# Nanobody mutations at the surface of a bacterial DUF59 protein

The target is a bacterial protein containing a DUF59 domain. The site on it combines a strand with neighboring helices and loops, and the binder is a nanobody that approaches with all three CDRs.

Target sequence: MNRGAPGQAGAAPAEKSESSGPDLSKLPKDEQGNPRDLTVPEAKQLKEGVIDCLRTIYDPEIPVNVYELGLIYNVSVGMKGEVHVKMTLTSPACPVAGTLPGEVEHKIKQLEHVTSAKVELVWSPQWTKDMMSEAAKLELNVF

Starting nanobody: QVQLQESGGGLVQPGGSLRLSCAASGTDVSTRFMGWYRQAPGKERELVASIFLNGSTKYAESVEGRFTISRDNVKNTLYLQMNSLKPEDTAMYYCRDIISDSWGQGTQVTVSS

The two are predicted to dock like this:
């Protein structure tokens, strides 16, 4: 059993009890081995990690990750590792409306120090091509 | 709680420049969908410029090429650089966190000789 053990033995699916509050066992531990809140720098680092995670998730119709595509409207990280993401889709008729938010939520939950993750699908403002990053606009023009 | 405070408005002659600032607290401007809006007397409030989380920007056609939206992560501040100002730019200018629908109090810009 691992409390300071190497390896991510607990990396297996830890979302079995996601109907409850945050899993505080994911927080860093103090000198006494108790979970402690994130510091402000640690929360900023976690937010950056969330954004990096979002860059690994692709829209199934457009070969651009959801972050560069402009689908992510807000990323919030709390001091107890709670992550909230507001996102949209390229259209309301997108066939992945029922599954992509869950995929995003699931991947974010796997990140170190994330105690809970919630993804909210929003439709306002409506997504437009202008929300894509310049890199994404260039990539789509050549592919 | 998100609070937004605009400053930098004033009276300027046509062709002049102003830089508006929006100091934010309770949020991180660098990772928010932010915008500048304006409202002239008797008109509806309109989007002037916006900056998205990934850094992309959008401008109203009437200001493109003259205005530049930017942000400073260290000061947690959103800016609107306004060059080549025209009388029709006269309005109350507002900073907005678009997703949370949080607004500042506004700063008046008046372009008149």
């Amino acid at each position: 059993m691992n409390r300071g053990a190497p390896g991510q033995a607990g990396a297996a699916p830890a979302e079995k009890s996601e109907s409850s509050g945050p899993d505080l066992s994911k927080l860093p531990k103090d000198e006494q081995g108790n979970p402690r809140d994130l510091t402000v720098p640690e929360a900023k680092q976690l937010k950056e990690g969330v954004i990096d995670c979002l860059r690994t998730i692709y829209d199934p119709e457009i070969p651009v990750n959801v972050y560069e595509l402009g689908l992510i409207y807000n990323v919030s990280v709390g001091m107890k590792g709670e992550v909230h993401v507001k996102m949209t889709l390229t259209s309301p008729a997108c066939p992945v409306a029922g599954t992509l938010p869950g995929e995003v939520e699931h991947k974010i939950k796997q990140l170190e120090h994330v105690t809970s993750a919630k993804v909210e699908l929003v439709w306002s403002p409506q997504w437009t091509k202008d929300m894509m990053s310049e890199a994404a606009k260039l990539e789509l023009n050549v592919f | 709680q998100v609070q937004l405070q605009e400053s930098g408005g004033g009276l300027v002659q046509p062709g002049g420049s102003l830089r508006l600032s929006c100091a934010a607290s309770g949020t991180d401007v660098s990772t928010r969908f932010m915008g500048w809006y304006r409202q002239a007397p008797g008109k509806e409030r309109e989007l002037v410029a916006s900056i998205f989380l990934n850094g992309s920007t959008k401008y109203a056609e009437s200001v493109e090429g003259r205005f530049t939206i930017s942000r400073d992560n260290v000061k947690n501040t959103l800016y609107l650089q306004m060059n080549s100002l025209k009388p029709e730019d006269t309005a109350m200018y507002y900073c907005r966190d678009i997703i949370s629908d949080s607004w500042g109090q506004g700063t008046q810009v008046t372009v008149s000789s």

Residues are numbered sequentially along each chain, not by an antibody scheme. All structures and changes in binding are computed, and none has been checked by experiment. Each variant is built on and compared with the reference, the best design up to that point.

## CDR1 and the target strand

The mutation F33→M replaces a CDR1 ring that rests on target P125 and M131. The predicted effect on binding is strongly favorable, and this variant becomes the reference. Methionine packs on target Y73 and P125, and its backbone hydrogen-bonds to Y73 and N74. Binder T31 gains backbone pairing with target V75, although hydrogen bonds to K47, N74 and D130 are lost elsewhere. A slimmer, aliphatic side chain probably fits better against Y73.

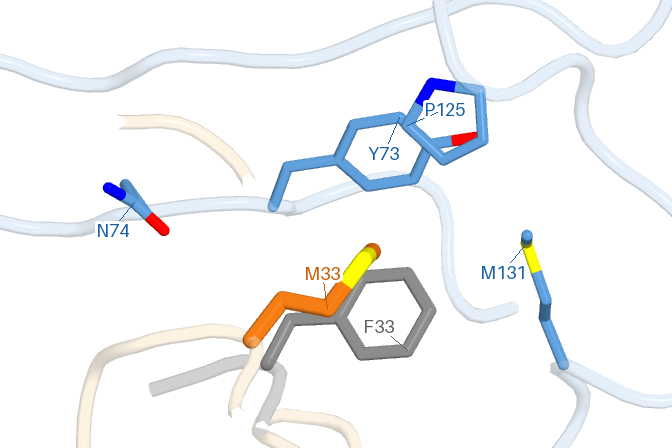
F33→M beside target Y73, N74, P125 and M131, with the old side chain gray, the new one orange and target residues blue. Here and below, any dashes link polar atoms that lie close in one sampled model; only those that persist from model to model count as bonds in the text.

## CDR2 and its flanking contacts

R32→L/L53→F/S56→F alters three contacts. Binder R32 touches target N74 and S76, L53 engages Y67 and I72 through N74, and S56 hydrogen-bonds to the M131 backbone. Against the target, these mutations make for a much worse predicted binder. No reliable complex emerges. The two added rings may crowd the interface, but the three effects cannot be separated.

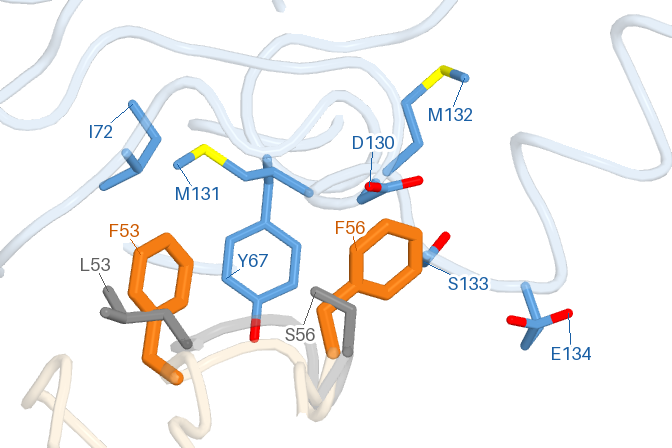
L53→F and S56→F laid onto the earlier pose, near target Y67, I72 and M131.

In F52→Y/I99→W/S100→D, the outgoing binder residues lie on target M131 (F52), pack on Y73 and N74 (I99), and graze N74 (S100). With these mutations, the reference is expected to remain the better binder. Tyrosine adds contact with target Y73 and tryptophan reaches K86 and V122, while aspartate finds no steady partner and binder R32 loses its bond to S76. The wider contact evidently does not pay, though no single mutation can be blamed.

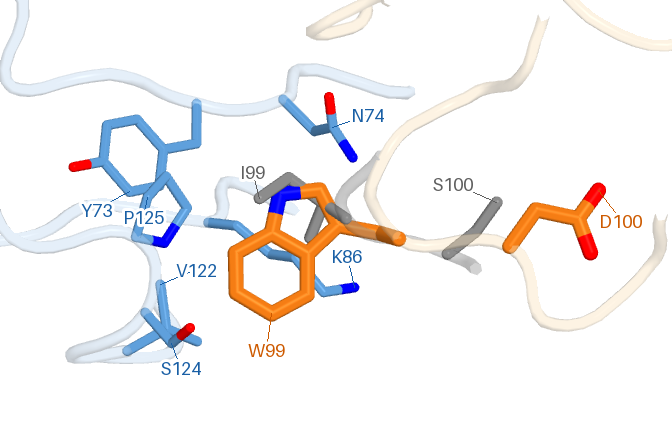
I99→W and S100→D near target Y73, N74, K86 and V122.

S56→A removes the hydroxyl that bonds to the backbone of target M131. The binder's modelled hold on the target is tighter, and A56 is carried forward. Alanine packs on M131 instead. A small nonpolar group may suit this spot because it sheds water more cheaply than a hydroxyl does.

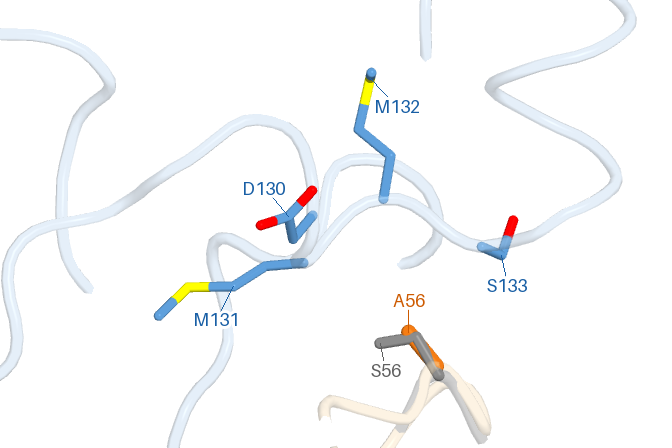
S56→A beside target D130 through S133.

The binder is next changed by L53→D/N54→S/D97→A. Its L53 packs on target I72 through N74, N54 hydrogen-bonds to the backbones of Y67, E68 and M131, and D97 only brushes N74. What follows for predicted binding is severe impairment, with no dependable pose. Burying a charge at 53 and shortening the amide side chain at 54 are both plausible causes.

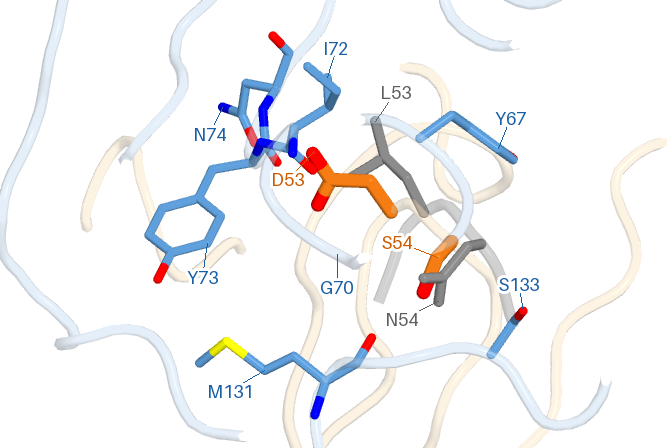
L53→D and N54→S laid onto the earlier pose, near target Y67, I72, Y73 and M131.

F52→L exchanges the ring on target M131 for a branched chain. The computed effect is strongly unfavorable. The complex can no longer be placed with confidence, and the single contact of F52 does not explain so large a loss in this reference.

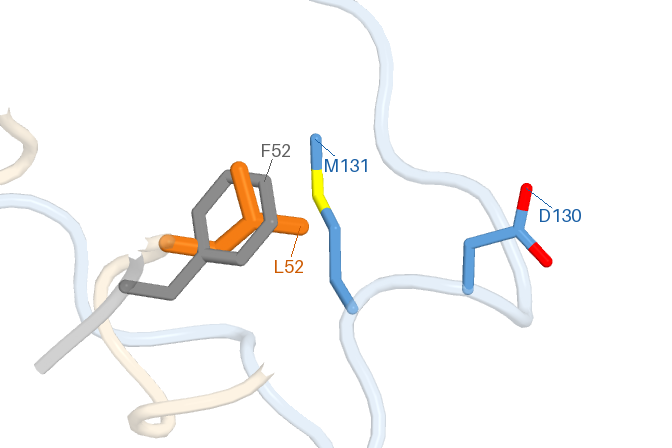
F52→L laid onto the earlier pose, beside target D130 and M131.

K58→N affects a binder lysine that lightly touches target T128 and D130. It makes for a worse predicted binder. Asparagine still grazes D130, and binder L53 gains packing on Y67. Lost attraction to the D130 carboxylate could matter in this background, but the contacts are too faint to settle it.

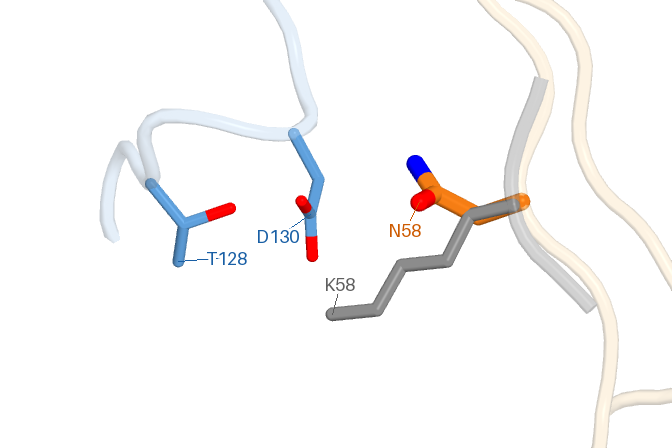
K58→N near target T128 and D130.

F52→P again replaces the ring lying on target M131. If it is made, the reference is predicted to be the better binder by far. No credible pose is found. Proline removes a backbone NH and restricts the chain, which may distort CDR2.

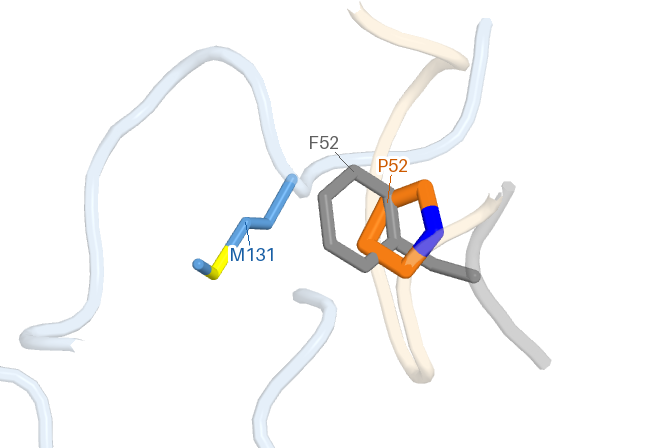
F52→P laid onto the earlier pose, beside target M131.

## Contacts around target Y73 and N74

D28→E/L53→T/I99→G involves all three CDRs. Binder D28 forms a salt bridge with target K47, while L53 and I99 both pack on Y73 and N74. The computed hold is far looser, and the binding geometry becomes uncertain. Trimming two hydrophobic side chains probably uncovers the strand, although the longer acid at 28 may contribute.

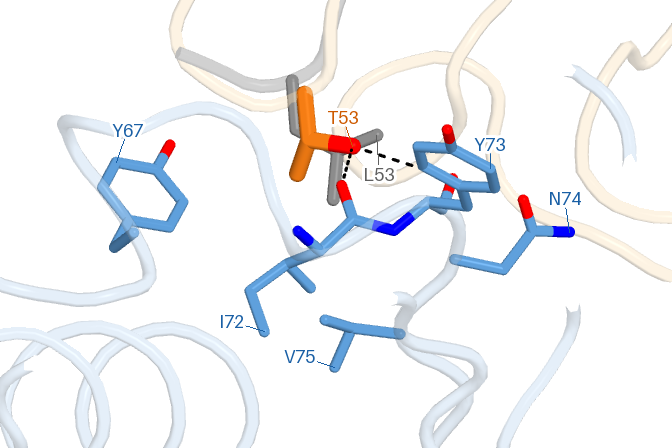
L53→T near target Y67 and I72 through V75.

The mutation M33→L replaces the methionine that packs on target Y73 and P125. No net effect on binding is predicted, and the reference keeps M33. Leucine preserves that packing and the backbone bonds, and binder F52 picks up Y73. Either aliphatic side chain appears to fill the space.

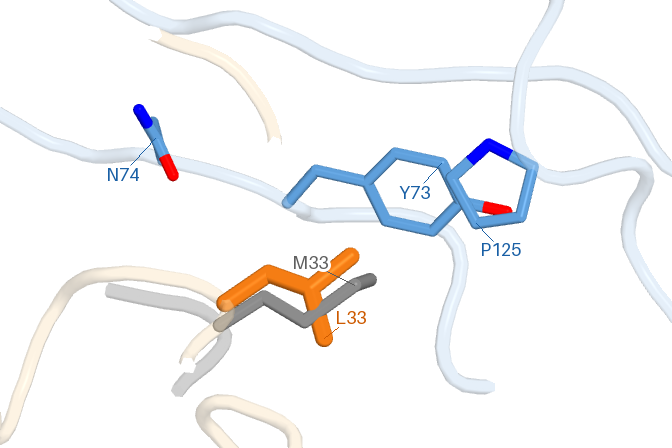
M33→L beside target Y73, N74 and P125.

L53→Y puts a phenol in place of the leucine packed on target I72, Y73 and N74. Its predicted effect is highly unfavorable, leaving no trustworthy pose. This mutation isolates position 53 and suggests a recess too snug for a long, rigid ring.

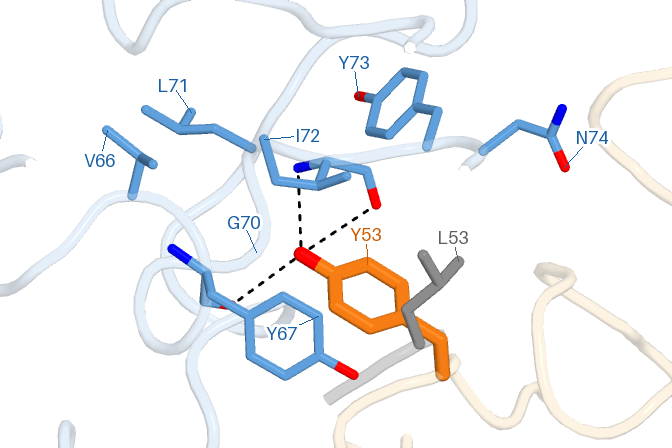
L53→Y among target V66, Y67 and G70 through N74.

F52→I substitutes a β-branched side chain for the ring on target M131. It makes for an essentially unchanged binder in the prediction and is not retained. Isoleucine touches target G70 and M131, while binder L53 loses its packing on N74. Aromaticity thus seems dispensable, but the contacts do not show why isoleucine is tolerated here when leucine is not.

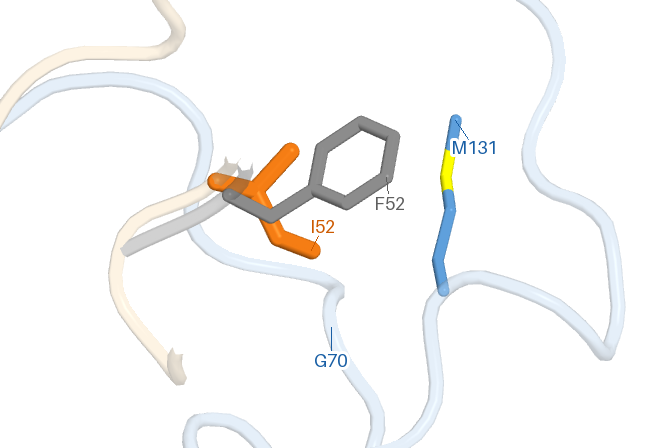
F52→I beside target G70 and M131.

## The CDR1 and CDR2 surfaces together

In T31→H/R32→T/T57→H, binder T31 initially packs on target K47 and V75 and bonds to the V75 backbone, R32 contacts N74 and S76, and T57 skims D130. The variant is expected to match the reference, which stays in place. H31 additionally reaches target I51, T32 hydrogen-bonds to N74, and H57 has no lasting contact. The bond to S76 and the backbone bonds of binder M33 disappear, so gains and losses may cancel.

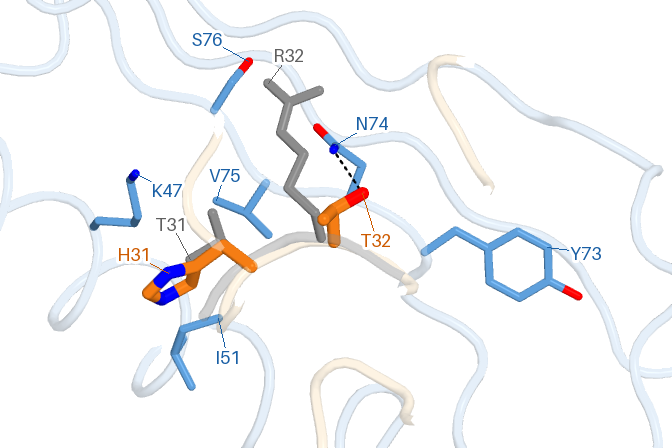
T31→H and R32→T near target K47, I51, N74, V75 and S76.

R32→H/M33→L/K58→N replaces the arginine on target N74 and S76, the methionine on Y73 and P125, and the lysine close to T128 and D130. The predicted hold tightens, and this variant becomes the reference. H32 hydrogen-bonds to both N74 and S76, L33 keeps the methionine's contacts, and N58 grazes D130 and M131. Binder F52 and L53 gain packing on target Y73 and Y67, respectively. Since L33 alone is neutral and N58 alone unfavorable, histidine is a plausible contributor, but it is never tested alone and the mutations may cooperate.

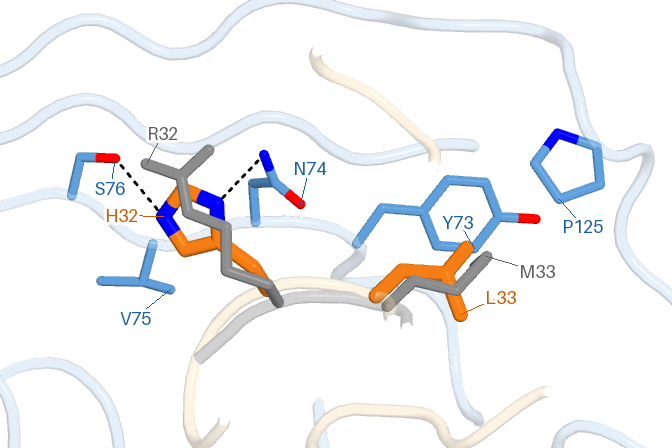
M33→L and R32→H beside target Y73 through S76 and P125.

L33→F restores the starting ring in place of the leucine on target Y73 and P125. The expected consequence is impaired binding. Phenylalanine keeps the backbone bonds but packs on P125 and M131, giving up its packing on Y73, and added contacts from binder D28 and F52 do not compensate. This supports side-chain fit against Y73 as a reason to prefer methionine or leucine.

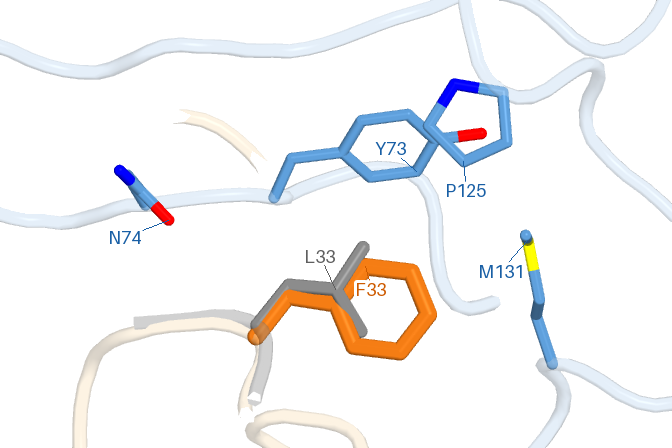
L33→F beside target Y73, N74, P125 and M131.

F52→L is revisited in the present reference, where the ring touches both target Y73 and M131. It has no appreciable predicted effect, and F52 stays. Leucine keeps both contacts, though binder L53 loses its packing on Y67. The contrast with the earlier collapse suggests that H32, L33 and N58 together make position 52 more forgiving.

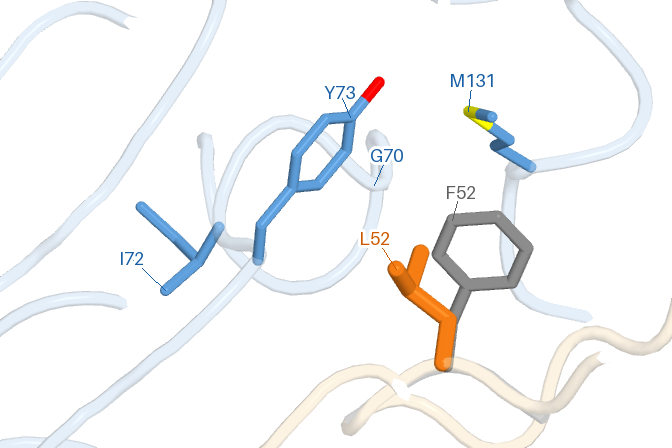
F52→L near target G70, I72, Y73 and M131.

D28→F/L53→Q/N54→G replaces the binder's salt bridge to target K47, its leucine on Y67 and I72 through V75, and its asparagine bonded to three backbone positions. The result is a far worse predicted binder, without a convincing pose. Charge pairing, nonpolar packing and hydrogen bonding are all disturbed, so their shares of the loss are unknown.

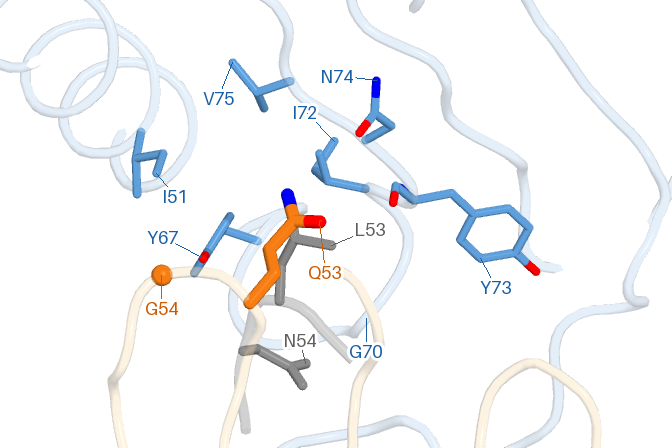
L53→Q and N54→G near target Y67, G70 and I72 through V75.

F52→I is also tested on this reference, replacing the ring on target Y73 and M131. It is predicted to bind about as well and is not adopted. Isoleucine trades Y73 for G70 while holding M131, which apparently preserves enough nonpolar contact.

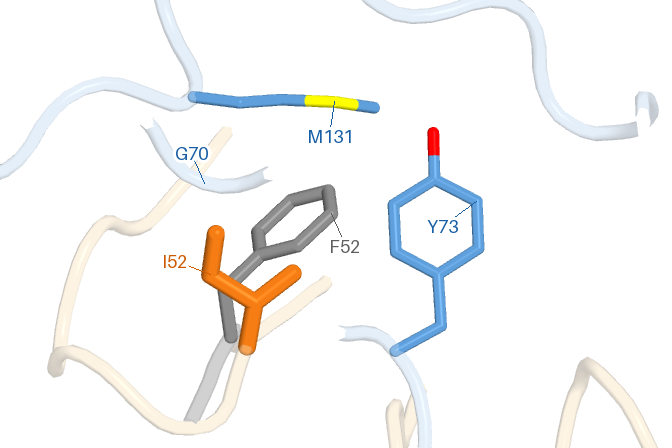
F52→I beside target G70, Y73 and M131.

## The interface as a whole

The best design carries R32→H/F33→L/S56→A/K58→N relative to the start. Its interface is modelled with confidence, and its predicted binding is far better than that of the starting nanobody.

Final nanobody: QVQLQESGGGLVQPGGSLRLSCAASGTDVSTHLMGWYRQAPGKERELVASIFLNGATNYAESVEGRFTISRDNVKNTLYLQMNSLKPEDTAMYYCRDIISDSWGQGTQVTVSS

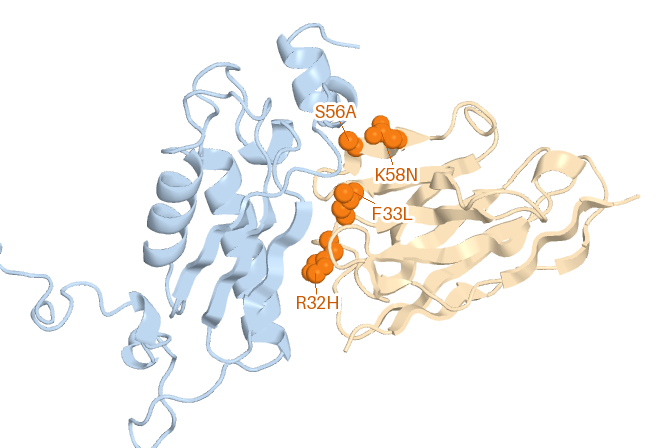
The final complex, with the target pale blue, the binder pale orange and side chains that differ from the start shown as orange spheres.

The predictions favor a binder that lies along target Y73 through S76, with backbone bonds from positions 31 and 33. Position 33 is best served by leucine or methionine against target Y73 and P125, and histidine at 32 offers hydrogen bonds to N74 and S76. In CDR2, the predictions favor leucine at 53 and a small nonpolar residue at 56 against target M131. Position 52 calls for a hydrophobic side chain, with phenylalanine and isoleucine tolerated in both backgrounds and leucine in only one.

Binder D28 pairs with target K47, N54 bonds to the target backbone, and I99 covers Y73 and N74. All three appear worth keeping, although they are mutated only in combinations. The predictions argue against phenylalanine at 33, proline at 52 and K58→N on its own. They also discourage replacing L53, since every variant with an aromatic, polar or charged residue there loses its modelled pose.